Sequence changes in a minibinder against a DnaB-like helicase domain

The target was a DnaB-like helicase C-terminal domain-containing protein from Streptomyces. Its site comprised the strand from Leu120 to Ala125, the adjoining loops and nearby helices.

Target sequence: MTAAAGTRETTTRKLRSAEIATGLSDFDALAGPIPRQHVTVVAARTSAGATAFALGVARHNDEIGHQAAFASFESGTNTIMGNLVAATTSVNTDRPLSINPGRRARIDRTRKALEQSRLLLWSRAGKPGKWAFAHLMKQLAAQPELDLVVMDGYSQAAYGEPSEGATFAALQRLARERDVAVLVTAHLTPDEDAPETDPPALSDLRLMEGPVAEARNAVLLHRPDRNGAVPQRRGEVDLIAVGGWQDTGSATVRFEPEYHRFVDLPNT

Starting binder, 83 residues: DADFSLMFRSQGRYIEVQAYDNDDGGVSFKVTMSKNGNKITPKKSKVDDNDAKEALSELLEKLADELGLSEDEIEDIAEAILS

Folding the sequences together gives this model.
């Protein structure tokens, strides 16, 4: 930011209320908003948390009053609801034996609140099908208000597409025509020649197949201690903003896989 | 548990179709529906492989009045899960 000589207050970057945030303060301050009218790609290696990150973006924007949709081609109904509840309550819902009456009451209240929220949910899981994406698009087109679409599982969404890139083009049209932000998850292709401890870079995105490789904006997720090799960074994920963000760079956050969420690191 | 599924929730409607491949052939469906928080949980239906799409459409038609599903919506749901 270019500060004019007349600027009297120094503030951390804050997104305007109409802008779409990730909800992770250090990333939002670094990179600026997820742009409306564009498709942003969340790309990650296996186990780096792309789905949890994307679901967290949808949850955050729903909580602050935006009309969000979360669509998954990878996760079924029980998984999505369980993940939302775990992230909200800080209760590991994958381990029922740890649930006491107080935690159960919080889970029940949270599930009821999610059932009554404006968050749109869509899921097609299991055996692939070529008409699922068309159904999703019809559901989204029917929405009178829409601010954010998060689509988890780009490769599955594109299964059986009528022409190469038709799925991505349809998402770009949706983003432009409805003035919405679109976020999609994609798996980075493994690079057999690169150590897993190396952070992904824009060049890794550009080597992917299909239109994801040419996305205007992307967030690359890097989990340095995925295999225990960097124990001092256990639980940390670098969110690497590449492409047409307001600024590019890296912000570090905490990934809590037992609660299926990302949270800001505490101030030091 | 389901071999494949379709779920969506929007505008006060919740629809979930779970599909199971049977050991002896054919497909079993479980359809769960609600409207404005009022749950309507239909029973499972088992059908032969060859007519799974038609049978799911008929099951959805039997349940559609409570949710106001049109014939086009029923076809779209069946197509999205079975094709």
């Amino acid at each position: 930011m270019t500060a004019a000589a007349g600027t009297r207050e120094t503030t951390t970057r804050k997104l305007r209320s109409a802008e779409i945030a990730t909800g992770l303060s250090d990333f939002d301050a670094l990179a600026g908003p997820i742009p409306r009218q564009h498709v942003t790609v969340v790309a990650a290696r296996t186990s780096a948390g792309a789905t949890a990150f994307a679901l967290g973006v949808a949850r955050h924007n729903d909580e602050i009053g935006h009309q969000a949709a979360f669509a998954s081609f990878e996760s079924g109904t029980n998984t999505i609801m369980g993940n939302l509840v775990a992230a909200t309550t800080s209760v590991n819902t994958d381990r029922p034996l740890s649930i006491n009456p107080g935690r159960r009451a919080r889970i029940d209240r949270t599930r009821k609140a999610l059932e009554q929220s404006r968050l749109l949910l869509w899921s097609r899981a299991g055996k692939p099908g070529k008409w699922a994406f068309a159904h999703l698009m019809k559901q989204l087109a029917a929405q009178p208000e829409l601010d954010l679409v998060v689509m988890d599982g780009y490769s599955q969404a594109a299964y059986g597409e009528p022409s190469e890139g038709a799925t991505f083009a349809a998402l770009q049209r949706l983003a432009r025509e409805r003035d919405v932000a679109v976020l999609v998850t994609a798996h980075l292709t493994p690079d057999e020649d690169a150590p897993e401890t190396d952070p992904p870079a824009l060049s890794d995105l550009r080597l992917m197949e299909g239109p994801v490789a040419e996305a205007r904006n992307a967030v690359l997720l890097h989990r340095p201690d995925r295999n225990g090799a960097v124990p001092q960074r256990r639980g940390e994920v670098d969110l690497i903003a590449v492409g047409g963000w307001q600024d590019t760079g890296s912000a570090t956050v905490r990934f809590e896989p037992e609660y299926h969420r990302f949270v800001d690191l505490p101030n030091t | 548990d389901a071999d494949f599924s379709l779920m969506f929730r929007s505008q006060g409607r919740y629809i979930e179709v779970q599909a199971y491949d049977n050991d002896d052939g054919g497909v079993s469906f479980k359809v769960t529906m609600s409207k404005n928080g009022n749950k309507i949980t239909p029973k499972k239906s088992k059908v032969d492989d060859n007519d799974a799409k038609e049978a799911l459409s008929e099951l959805l038609e039997k349940l559609a009045d409570e949710l106001g599903l049109s014939e086009d919506e029923i076809e779209d749901i069946a197509e999205a899960i079975l094709s």

All structures and binding effects were computed and would need experimental confirmation. Each candidate was compared with the template, the best design so far, which stayed unchanged unless stated. Changed residues are the binder's, and the partners they touched are the target's.

Candidate 1. Ser5Tyr, Leu6His and Met7Tyr altered the binder's first strand. Ser5 had paired backbones with target Ala125, Leu6 had rested on Trp122, Arg124 and His135, and Met7 had paired with Ser123 while touching Thr77 and Leu121. With these changes, binding was predicted to be far poorer. No reliable complex emerged, so the cause could not be localized.

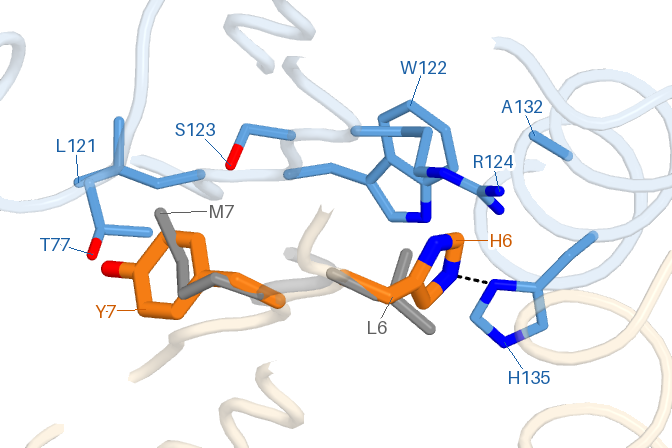
Leu6His and Met7Tyr near target Thr77, Trp122 and His135, with old side chains gray, new ones orange and target residues blue. In every panel, a dashed line is a polar contact in that particular model; some don't hold up in repeat predictions, and the text doesn't count them.

Candidate 2. Met7Trp replaced the same methionine, alongside Asp72Glu, at a second-helix position without steady contact, and Ser83Glu, where the terminal serine had bonded to target Lys130 and touched Trp131. Predicted affinity went up. Trp7 kept methionine's contacts and also reached target Ile80 and Met81, plausibly covering more hydrophobic surface. Glu72 grazed Lys138, and Glu83 retained the backbone bond. This candidate became the template.

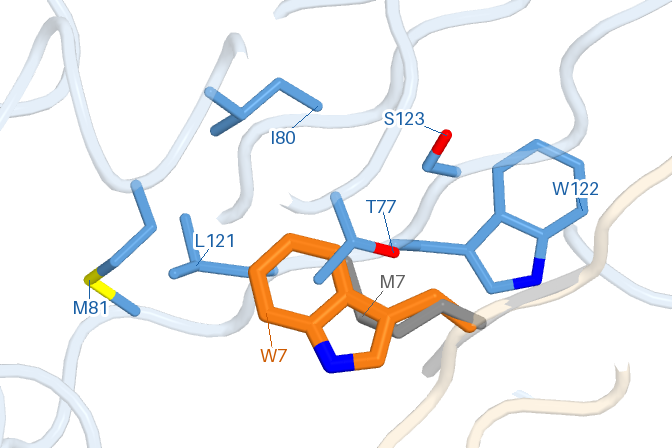
Met7Trp with target Thr77, Ile80, Met81 and Leu121.

Candidate 3. Arg9Phe and Tyr14Gln replaced residues that had hydrogen-bonded to the target backbone, Arg9 at Ser117 and Arg118, and second-strand Tyr14 at Leu119 and Leu121. The predicted binding advantage went to the template. Both replacements made only marginal contact. Phenylalanine cannot donate side-chain hydrogen bonds, which may have contributed.

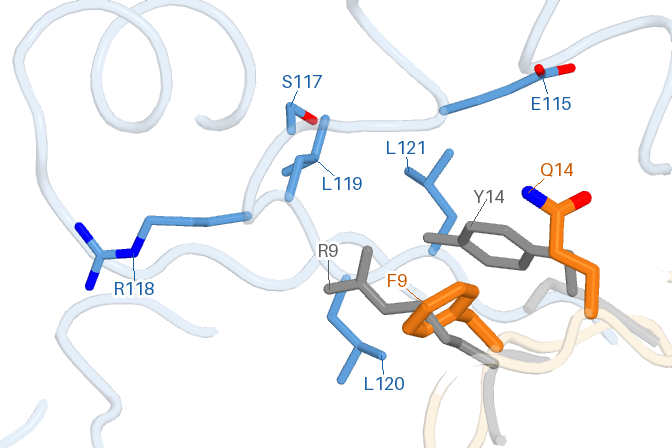
Arg9Phe and Tyr14Gln with target Glu115, Ser117, Arg118 and Leu121.

Candidate 4. Phe4Val, Gln11Gly and Ala80Val were combined. Phe4 had leaned on target Lys127, loop residue Gln11 had no steady partner, and helical Ala80 had touched His135 and bonded through its backbone to Arg124. With these changes, binding was expected to be better. Val4 still met Lys127 and Gly11 remained free. Val80 contacted Trp131, Ala132 and His135, suggesting a fuller fit against that target helix. All three changes entered the template.

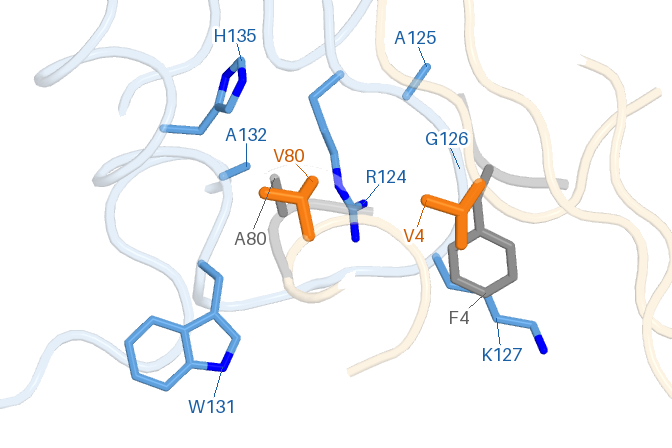
Ala80Val and Phe4Val with target Lys127, Trp131, Ala132 and His135.

Candidate 5. Phe8Ile, Tyr14Ser and Glu79Leu replaced, respectively, a ring against target Trp122, His135 and Gln139, a ring against Glu115 and Leu121, and an acid against Trp131. Predicted affinity stayed about the same, and the template was retained. Ile8 kept only His135, Ser14 disengaged, and Leu79 still met Trp131. New bonds from binder Arg9 to the backbone of Leu114 and Leu121 may have compensated.

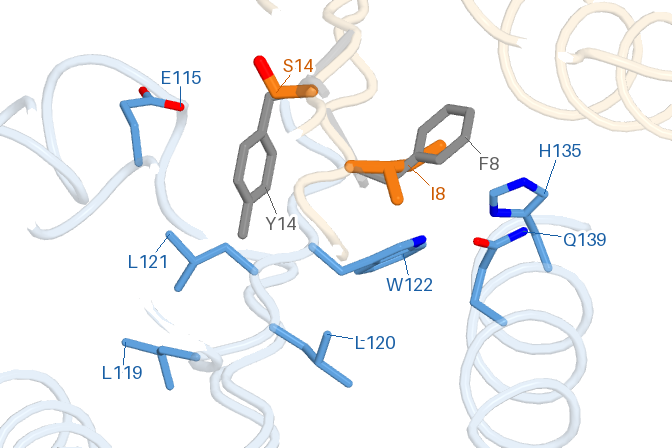
Phe8Ile and Tyr14Ser with target Glu115, Leu121, Trp122 and His135.

Candidate 6. Ser5Ala, Arg9Thr and Glu83Trp changed residues that had bonded to the target backbone at Ala125, at Ser117, and at Lys130 and Trp131, respectively. In predicted binding, the template had the advantage. Ala5 preserved the strand pairing, but Thr9 only brushed the target, and Trp83 kept just a backbone bond to Lys130. Losing the long polar side chains was a plausible cause.

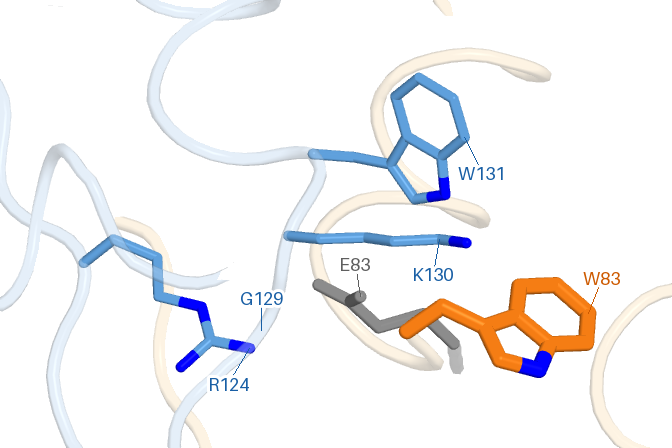
Glu83Trp with target Gly129, Lys130 and Trp131.

Candidate 7. Val4Glu, Tyr14His and Val80Asn changed residues lying, respectively, against target Lys127, against Glu115 and Leu121, and against Trp131, Ala132 and His135. Binding was expected to be much poorer with this set. The complex could not be modelled with confidence. A polar amide in valine's largely nonpolar surroundings at position 80 was one possible liability.

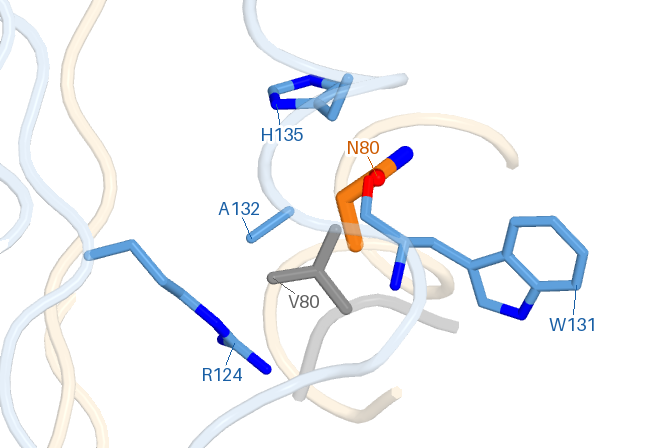
Val80Asn with target Trp131, Ala132 and His135.

Candidate 8. Asp3His, Tyr14Phe and Glu16Ser were made together. Asp3 had paired backbones with target Lys127, Tyr14 had bonded to Leu119 and Leu121, and Glu16 to Thr77. Predicted affinity fell sharply. His3 kept the pairing, but Phe14 made only nonpolar contacts, Ser16 scarcely reached Thr77, and binder Asp21 lost its salt bridge to Lys127. Since candidate 5 had tolerated losing Tyr14, the lost acidic contacts were likelier causes.

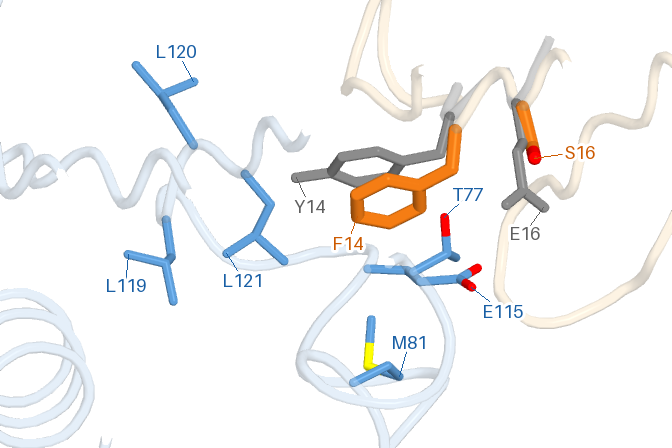
Tyr14Phe and Glu16Ser with target Thr77, Met81, Glu115 and Leu121.

Candidate 9. Arg9Gln and Ser10Gln altered the end of the first strand, where Arg9 had bonded to the backbone of target Ser117 and Ser10 had no steady partner. The predicted binding advantage went to the variant. Gln9 bonded to the backbone of Leu114 and paired with Leu121, while Gln10 bonded to Gln143 and the backbone of Arg118. Binder Gly11 and Gly12 gained backbone bonds to Ser117 and Glu115, although Tyr14 lost its own. This extended network probably explained the gain, and the candidate became the template.

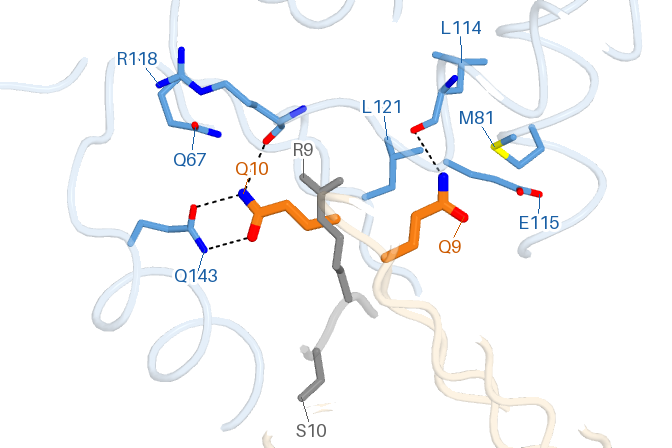
Arg9Gln and Ser10Gln with target Leu114, Arg118, Leu121 and Gln143.

Candidate 10. Trp7Phe and Val80Ala shrank the binder side chains that had reached target Ile80 and Met81, and Trp131 and Ala132, respectively. With both changes, binding was predicted to be far poorer. Those contacts disappeared although the strand pairing at position 7 survived, suggesting that hydrophobic coverage mattered at one or both sites.

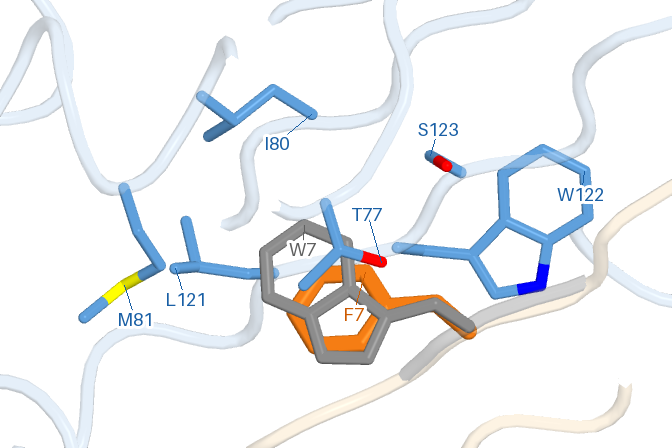
Trp7Phe with target Thr77, Ile80, Met81 and Leu121.

Candidate 11. Gln9Trp and Glu83Asp replaced residues bonded to the target backbone at Leu114 and at Lys130 and Trp131. Predicted affinity dropped steeply. Asp83 kept glutamate's contacts, making position 9 the likelier cause. Trp9 bonded to Glu115 instead of Leu114 and lay on Met81, which binder Trp7 no longer touched, suggesting crowding.

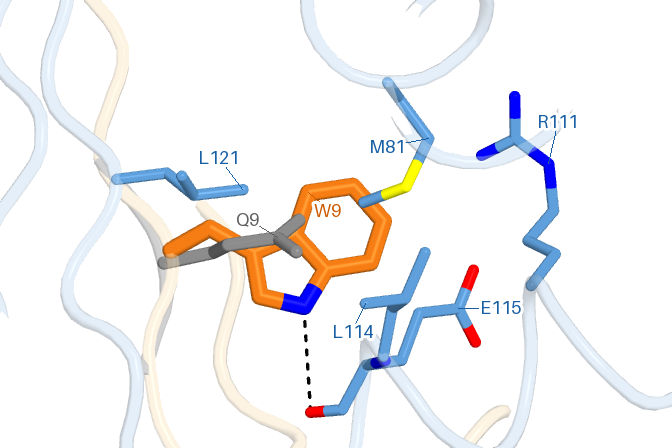
Gln9Trp with target Met81, Leu114 and Glu115.

Candidate 12. Gln9Arg, Glu72Leu and Val80Leu changed residues that had bonded to target Leu114, formed a salt bridge with Lys138, and nestled against Trp131, Ala132 and His135, respectively. The template held a large predicted advantage. Arg9 gained a salt bridge to Glu115, but Leu72 could not keep the one to Lys138. Leu80 traded His135 for Arg124, and binder Trp7 shifted off target Ile80, hinting that leucine was too bulky.

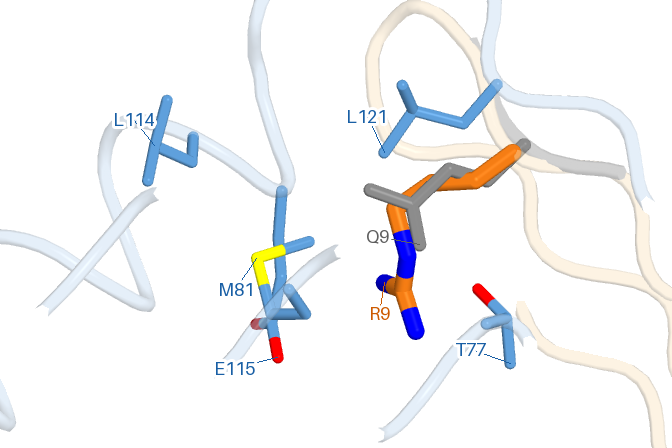
Gln9Arg with target Met81, Leu114, Glu115 and Leu121.

Candidate 13. Glu79Tyr and Glu83Met replaced acids that had hydrogen-bonded to target Trp131 and, for Glu83, also Lys130. With these changes, binding was expected to be poorer. Tyr79 touched Trp131 without bonding, and Met83 only skimmed the target. Because candidate 5 had tolerated leucine at position 79, the terminal carboxylate side chain was perhaps the greater loss.

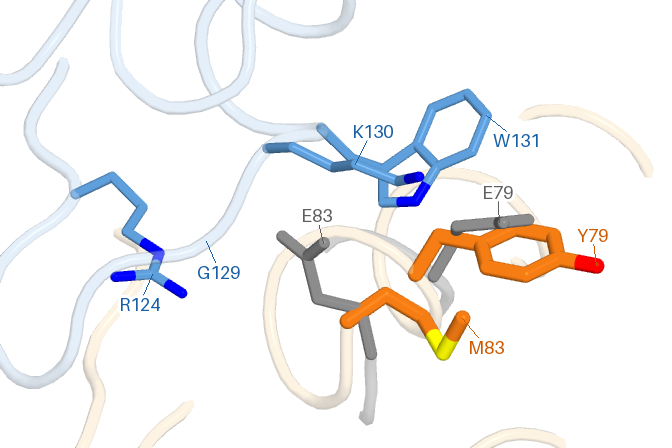
Glu83Met and Glu79Tyr with target Gly129, Lys130 and Trp131.

Candidate 14. Leu6Ala, Gly12Asp and Glu83Arg were combined. Leu6 had contacted target Trp122, Arg124 and His135, Gly12 had paired backbones with Glu115, and Glu83 had bonded to Lys130 and Trp131. Predicted affinity went far down, and no dependable complex was obtained. Lost packing, a less flexible loop and a positive charge beside Lys130 were all possible causes.

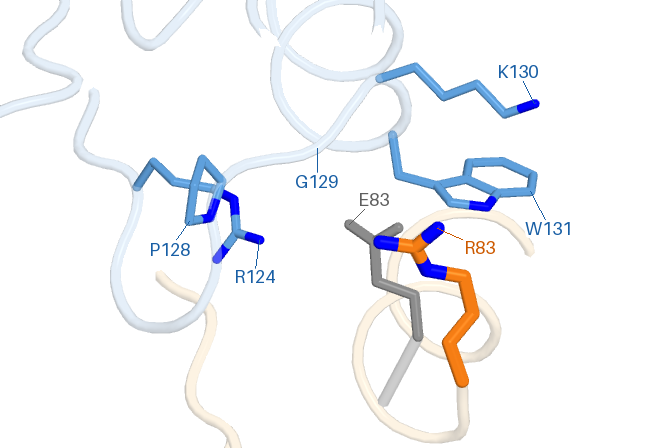
Glu83Arg with target Arg124, Lys130 and Trp131.

Candidate 15. Asp3Glu, Leu6Pro and Glu72Asp altered the backbone partner of target Lys127, the leucine against Trp122, and the salt-bridge partner of Lys138. The predicted advantage lay heavily with the template. No credible binding arrangement was found. Proline, which lacks a backbone amide hydrogen and distorts strands, was the main suspect beside two conservative swaps.

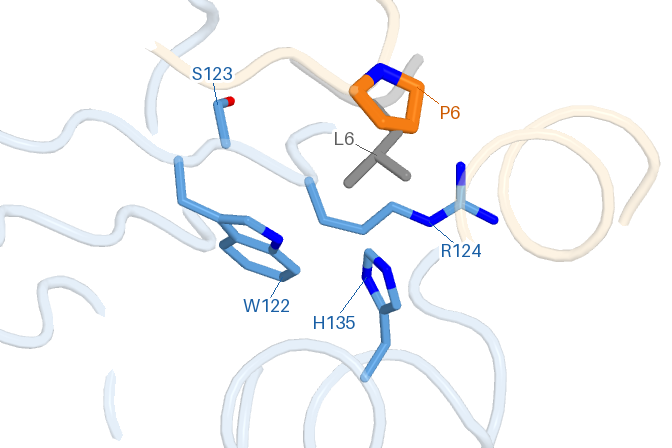
Leu6Pro with target Trp122, Arg124 and His135.

Candidate 16. Trp7Tyr, Phe8Met and Glu79Val changed residues that had spanned target Thr77, Ile80 and Met81, touched Trp122, His135 and Gln139, and bonded to Trp131, respectively. Binding was predicted to be poorer with this combination. Met8 preserved its contacts and Val79 touched Trp131 without bonding. Tyr7, like phenylalanine earlier, missed target Ile80 and Met81, again suggesting a need for the larger ring.

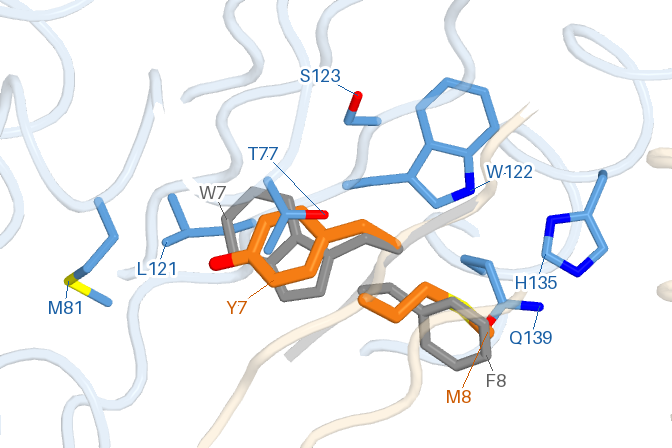
Trp7Tyr and Phe8Met with target Met81, Leu121, Trp122 and His135.

Candidate 17. Phe8Tyr, Gln10Met and Glu16Gln replaced residues that had lain on target Trp122, bonded to Arg118 and Gln143, and bonded to Thr77, respectively. Predicted affinity declined greatly. Tyr8 kept its contacts and Gln16 its bond, whereas Met10 made only nonpolar contacts, and binder Gly11 and Gly12 lost their backbone bonds. The Gln10 amide therefore probably helped anchor that loop.

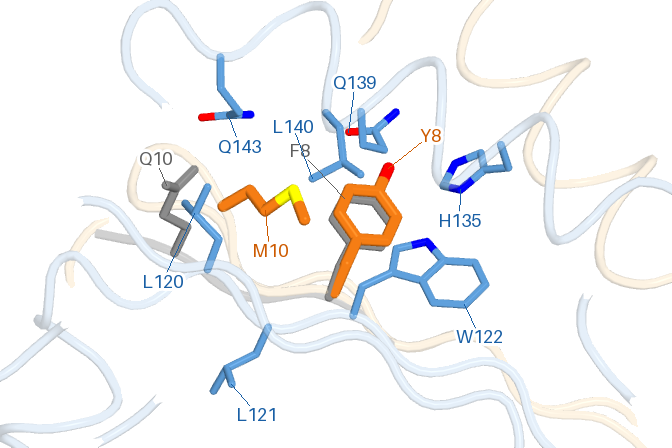
Gln10Met and Phe8Tyr with target Leu120, Trp122, Gln139 and Gln143.

Candidate 9 was the best design overall, with a confidently modelled interface and far better predicted binding than the start. It carried Phe4Val, Met7Trp, Arg9Gln, Ser10Gln, Gln11Gly, Asp72Glu, Ala80Val and Ser83Glu.

Final binder: DADVSLWFQQGGRYIEVQAYDNDDGGVSFKVTMSKNGNKITPKKSKVDDNDAKEALSELLEKLADELGLSEEEIEDIAEVILE

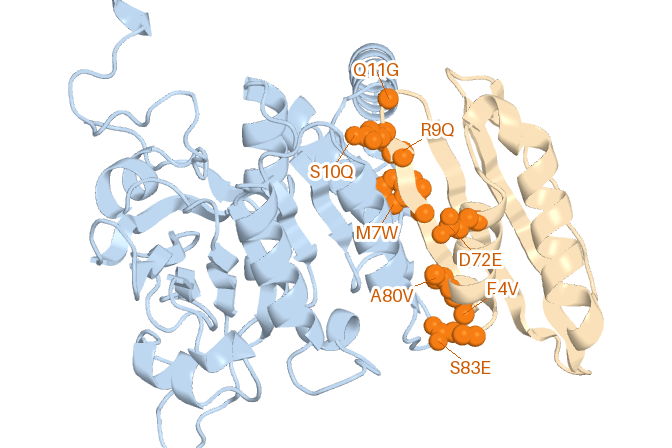
The final complex, with the target pale blue, the binder pale orange and side chains differing from the start as orange spheres.

Because changes came in groups, individual preferences remained inferences. The predictions favored a binder strand paired with the target strand, carrying Leu6 against Trp122 and His135 and Trp7 reaching target Ile80 and Met81. They favored glutamines at positions 9 and 10 to bond with the target around Leu114, Arg118 and Gln143, followed by a glycine-rich loop. In the binder's helix, valine at position 80 suited Trp131, Ala132 and His135 better than smaller, larger or polar alternatives appeared to. Acidic side chains were favored at position 16 near target Thr77, 72 near Lys138, and 83 near Lys130 and Trp131. Positions 8, 14 and 79 seemed more permissive. The predictions argued against replacing Leu6, especially with proline, and against smaller rings at position 7, aromatic residues at position 9 and nonpolar residues at positions 10 and 83.